The binder covered a largely helical surface of Altered inheritance of mitochondria protein 41, where charged side chains lay among exposed leucines and a phenylalanine. All structures were computed, and each effect on binding was a prediction drawn from the modelled interface, with nothing measured.

Target sequence: MSMKQQLTEDMKAAMKGGEKHKLGVIRLINAAIKQKEVDERIELDDTAVIAVLDKMVKQRKDSVSQFEAASREDLAAIERAEIVVIEAYLPAKMGEAEIVAAIQAAIVETGASSAADMGKLMGALKPKLAGQADMGLVSKLVKQQLA

Starting minibinder, 75 residues: MEEYTEEELEERREEVIAKLDEIKRQLRLHYINQPDEGEEKIENIIDYVIDFLEEFAKDKKSDKLFLELYEIFKQ

This is the structural model for those sequences.
């Protein structure tokens, strides 16, 4: 069963079950998929759907950070709740241990030794880990490794 | 007049609702440090329109009216 098919079935189930929050988030997902299909004149496969969902999560994480910085926990909580629903459709990401191993390998490869080298290290990591790891977690762990 | 299936009408309605929800997010981000009564009123209006569109879905005659309005506003 494709992800688009699963999303359609889950939307119908959410309508029947009165799950307004889940329904609202699935609406947002389907609209984003549809917009991309129309703009590019294609039908998205599961890989492309995952890319759409990853972008949606990234945008919402950015919003959470902005709302937290403005002391708007009420709005940040709304965004976090949407992230929970979206992430349920994403495949499992690399675990922390796997990310640390990749960071250590990149440190050896680039010769990075301090926080001043963070840009160099992230530049080497991003092509290898984008789509497979949470890049916010990667950045956090890089800071910890170079401390 | 273009003829839409019930499924196509539902897709259009769901699409409009999703766009309205996204506008609410953009309003919140735009006024993040300067909340204002106007922004709250606009969000309440958007919530009212969303509720209306959901009730519209229960009435086949209203689907035709919704479609006519959608085509006008889409332009």

The binder's first helix supplied most of the starting contacts, running from target K34, R27 and L28, past the acidic pair E79 and E82, to F67 and L75. Each candidate was made from the parent, the best design up to that point, and every substitution was in the binder.

The first candidate combined L29->V and E54->L. Binder L29 had rested against target S63, Q66 and F67, while E54, on the second helix, formed a salt bridge with target R27. The predicted call was reduced binding. The candidate could not be placed reliably, so either the shorter side chain or the lost charge might have been responsible.

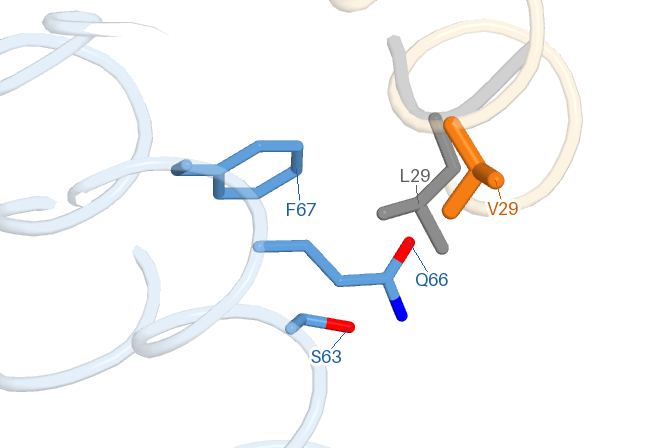
L29->V beside target S63, Q66 and F67, with the old side chain gray, the new one orange and target residues blue. Only one of the repeated predictions is pictured each time, with dashes for its possible hydrogen bonds; the text follows the consensus of the predictions, so the two can differ.

R28->M, L29->H and I32->Y changed the end of the first helix and the following loop. All three old residues had touched target F67, with R28 also reaching target L75 and I32 target Q66 and A70. With these substitutions, predicted affinity fell. No dependable arrangement emerged, perhaps because the packing around target F67 had been disturbed.

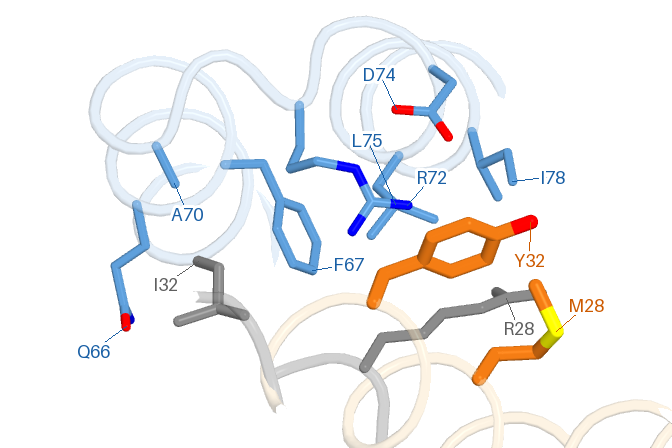
I32->Y and R28->M, overlaid on the parent's pose, near target Q66, F67, A70 and L75.

D21->V and R25->N neutralized two charges on the first helix. D21 had grazed target L28, and R25 had paired with target E79 and E82. The sequence containing both was predicted to bind more loosely. Its placement was uncertain, but asparagine's inability to form those salt bridges offered a plausible reason.

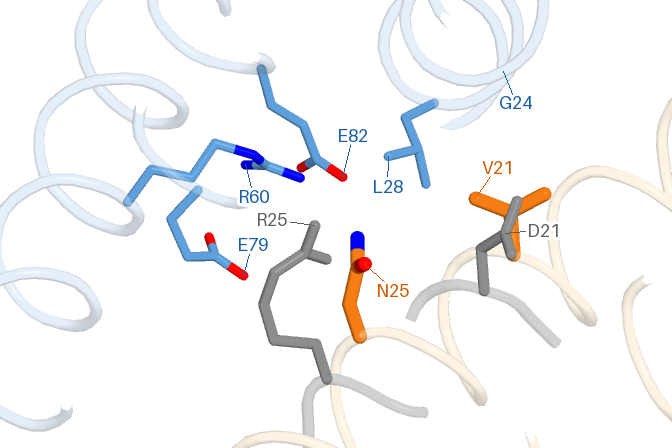
R25->N and D21->V near target L28, R60, E79 and E82.

E14->D and E54->A altered two salt-bridge partners of target R27. This variant was expected to bind about as well as the parent, which was kept. D14 preserved its bridge, while A54 made little contact. Binder P35 gained packing on target R72, while binder R25 and L29 lost some elsewhere. The charge at position 54 appeared dispensable, at least while position 14 stayed acidic.

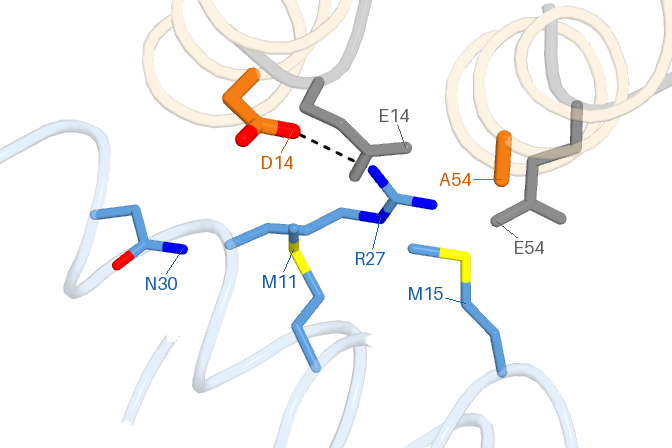
E14->D and E54->A with target M11, M15, R27 and N30.

R28->F and I32->Q replaced an arginine lying against target F67 and L75 and an isoleucine against target Q66, F67 and A70. In the prediction, the pair seemed to hurt binding. No trustworthy complex resulted; losing the arginine's flexible, charged arm or the loop's hydrophobic contact could each have explained it.

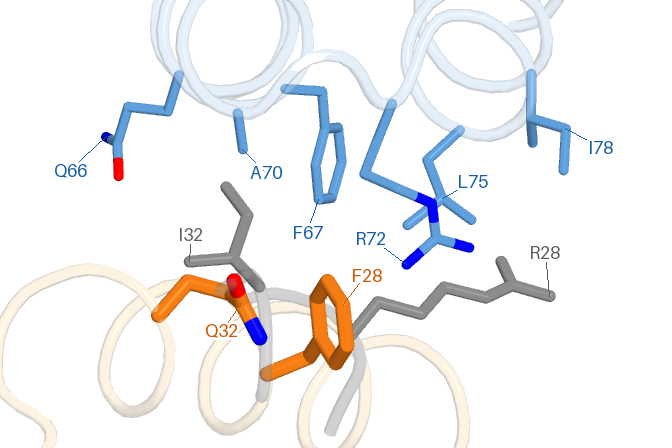
R28->F and I32->Q among target Q66, F67, A70 and L75.

D21->E lengthened the acid that skimmed target L28, and L29->R replaced the leucine on target S63, Q66 and F67. The computed call was enhanced binding, and this became the parent. E21 now packed against target L28, although R29 only brushed target F67. Binder R25 shifted its packing from target E79 to L28 and R60, and binder E14 and A18 lost packing on target R27 and L28, respectively. Glutamate's extra reach may have helped, but neither substitution was tested alone.

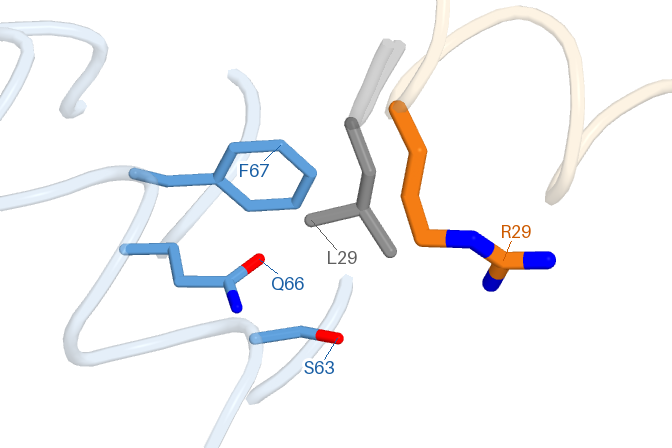
L29->R beside target S63, Q66 and F67.

R25->Y and E54->Y removed salt-bridging side chains: R25 had engaged target E79 and E82, and E54 target K20 and R27. With the two tyrosines, modelled affinity dropped. The binder had no well-defined position. As with asparagine, the loss of positive charge at position 25 was a likely cause.

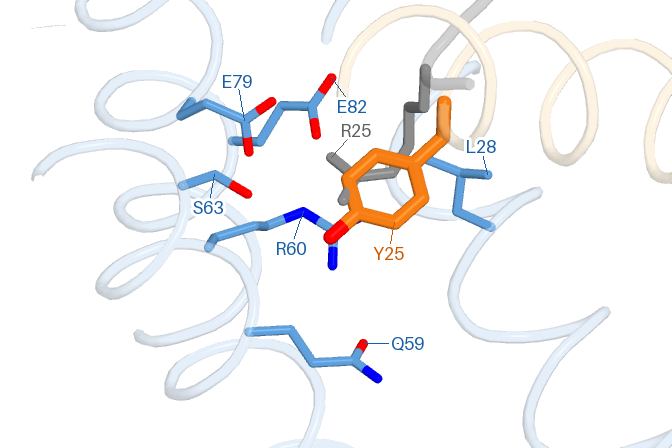
R25->Y near target L28, R60, E79 and E82.

A18->L and R29->M changed an alanine nestled against target R27 and an arginine at the edge of target F67. This sequence was predicted to bind far more loosely. Crowding at position 18 was conceivable, though there was no reliable geometry to confirm it.

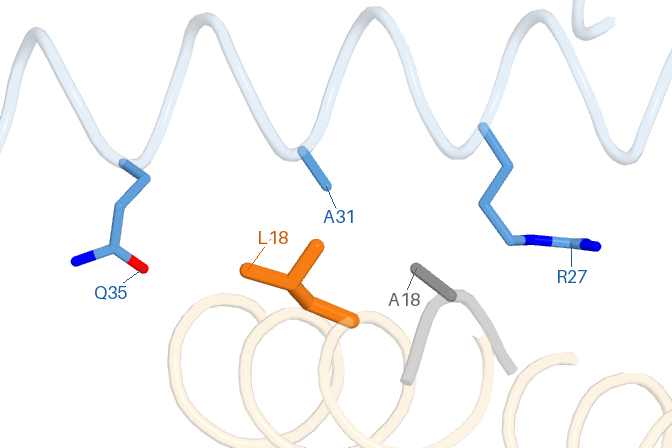
A18->L with target R27, A31 and Q35.

E14->W and E22->Y put aromatic rings in place of two acids, the first paired with target R27 and the second scarcely reaching target L28. The variant was expected to bind much less tightly than the parent. Its contacts were unresolved, but losing the bridge that aspartate had preserved at position 14 may have mattered.

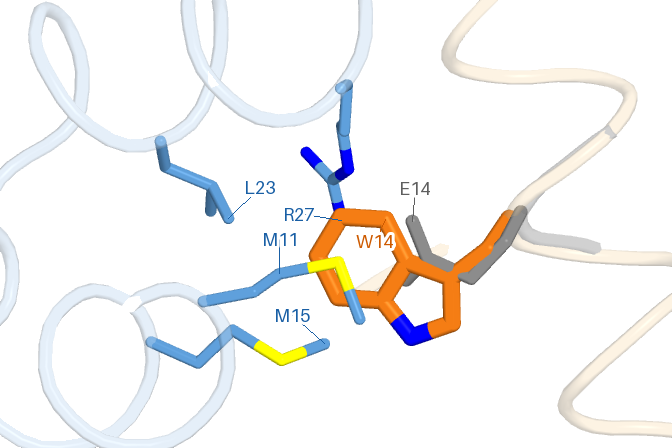
E14->W, overlaid on the parent's pose, near target M11, M15, L23 and R27.

I17->E and A18->I changed neighbors that both leaned on target R27. Together they seemed to hurt predicted binding severely, and left no credible placement. Position 17 may have needed a nonpolar side chain, position 18 a small one, or both.

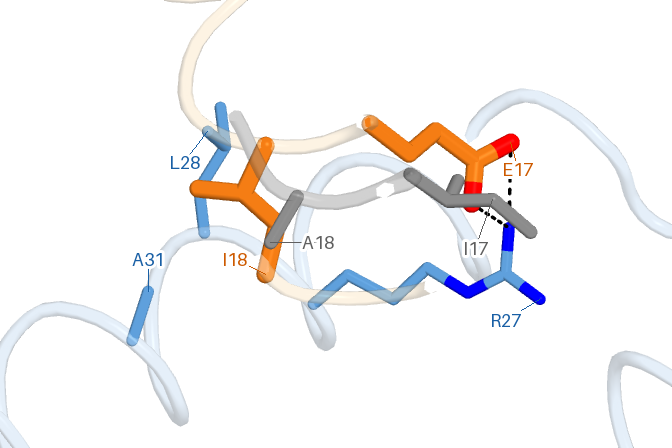
A18->I and I17->E beside target R27, L28 and A31.

E14->R, E22->R and E39->Q removed three acids. E14 had bridged to target R27, E22 had lightly touched target L28, and E39, on the second helix, had bridged to target R72. The predicted call was greatly reduced binding. The arrangement was uncertain, though repulsion between the new R14 and target R27 would have fitted the result.

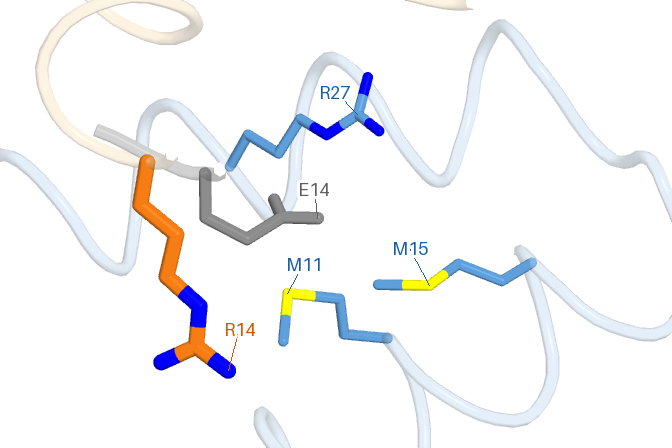
E14->R with target M11, M15 and R27.

A18->W and I50->W added bulk around target R27, which A18 had contacted directly and I50, on the second helix, only marginally. With both tryptophans, computed affinity fell sharply, and the binder found no convincing position. Every enlargement of A18 had accompanied a large loss, suggesting limited room, although each came with another substitution.

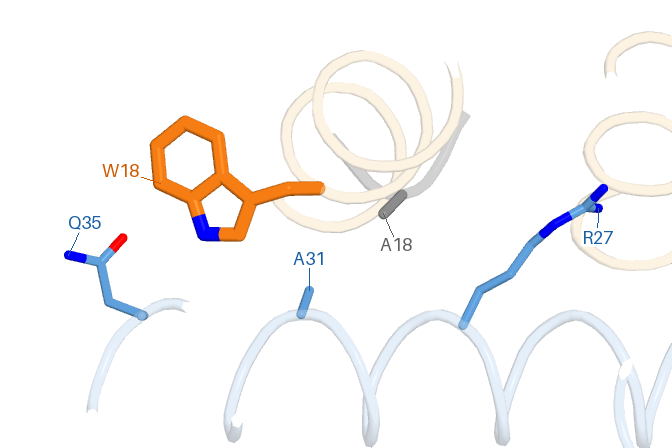
A18->W, overlaid on the parent's pose, near target R27, A31 and Q35.

E39->Y replaced the acid paired with target R72, and K60->P changed a third-helix residue with no lasting target contact. The sequence was predicted to bind with roughly unchanged tightness and was not carried forward. Y39 lay against target L75, and binder Q34 gained a backbone hydrogen bond with target R72. These contacts may have offset the lost salt bridge.

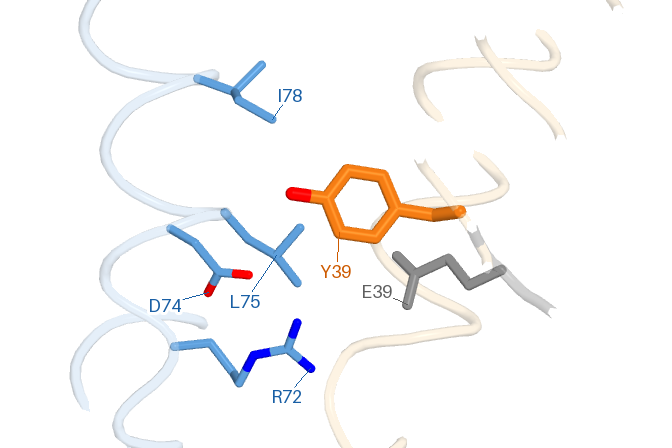
E39->Y among target R72, D74, L75 and I78.

I17->F enlarged a hydrophobic residue on target R27, while D36->P changed one at the start of the second helix that made no consistent contact. This variant was expected to bind far more tightly than the parent, and replaced it. F17 stayed on target R27, P36 grazed target R72, and binder E14 gained packing on target M11. A flat ring can lie well along an arginine, and proline can steady a helix's first turn, so either might have contributed.

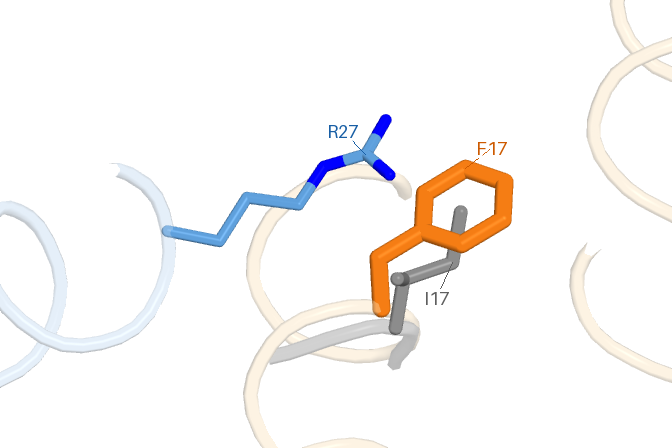
I17->F beside target R27.

F17->Y added a hydroxyl to the ring on target R27, and E21->R reversed the charge lying against target G24 and L28. The pair seemed to hurt modelled binding badly. Both new residues kept those contacts, and binder R25 lost its packing on target L28, which hardly explained so large a drop. An added positive charge near target R27 and binder R25 was one possible cause.

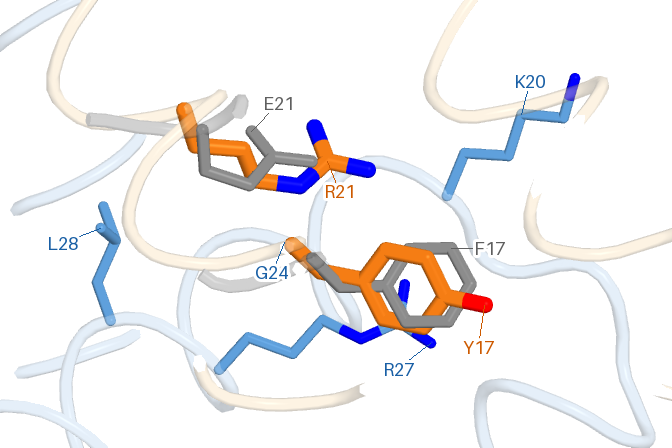
E21->R and F17->Y with target K20, G24, R27 and L28.

G38->E, E39->Y and E54->Y all lay on the second helix. G38 had made no stable contact, E39 had only skimmed target R72 and L75 in this parent, and E54 had bridged to target R27. The predicted call was enhanced binding, and the substitutions were kept. E38 found no steady partner, Y39 packed against target L75, and Y54 just reached target M15. Binder R28 gained packing on target F67 and a salt bridge with target E79, and binder Y31 a backbone hydrogen bond with target R72. Better seating at this end was a plausible reason, but no single substitution could be credited, particularly as E39->Y had earlier appeared in a neutral candidate.

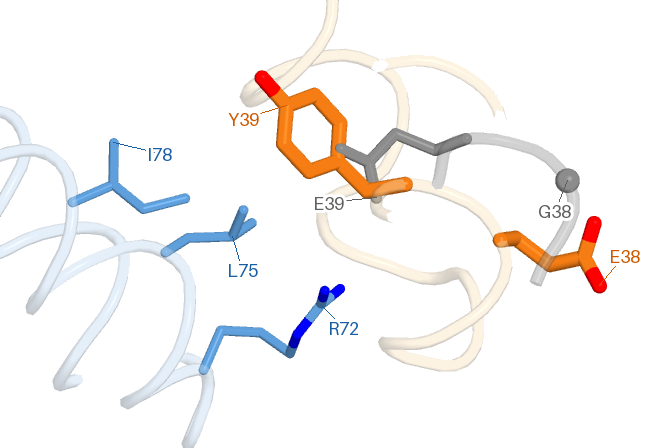
E39->Y and G38->E near target R72, L75 and I78.

That candidate was the best overall and was predicted to bind far better than the start. It carried I17->F, D21->E, L29->R, D36->P, G38->E, E39->Y and E54->Y.

Final sequence: MEEYTEEELEERREEVFAKLEEIKRQLRRHYINQPPEEYEKIENIIDYVIDFLYEFAKDKKSDKLFLELYEIFKQ

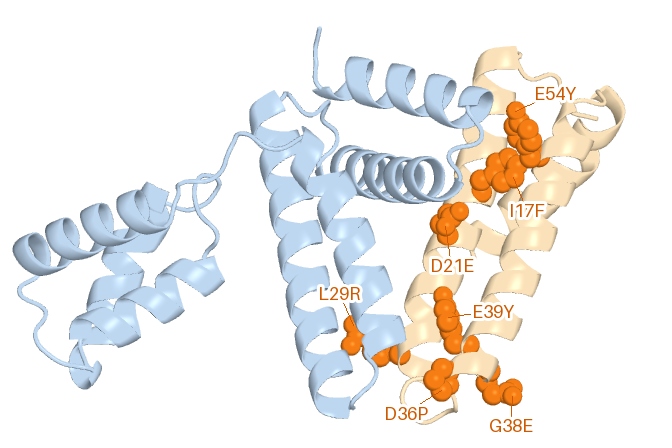
The whole final complex, with the target pale blue, the binder pale orange and side chains that differ from the start as orange spheres.

The predictions favored a binder that met target R27 with an acid at position 14, phenylalanine at 17 and a small residue at 18, and that laid glutamate at 21 over target G24 and L28. They favored arginines at 25 and 28 for target E79 and E82. Farther along, the best model had binder R29 hydrogen-bonded to target S63 and Q66, binder I32 covering target F67 and A70, binder P36 against target R72 and D74, and binder Y39 on target L75, with backbone hydrogen bonds linking the loop region to target R72. The acids at binder positions 39 and 54 were replaceable. Although substitutions always came in groups, the predictions argued against bulk at 18, charge at 17, a positive residue at 21, loss of the acid at 14 or of either arginine at 25 and 28, and more polar replacements for binder I32.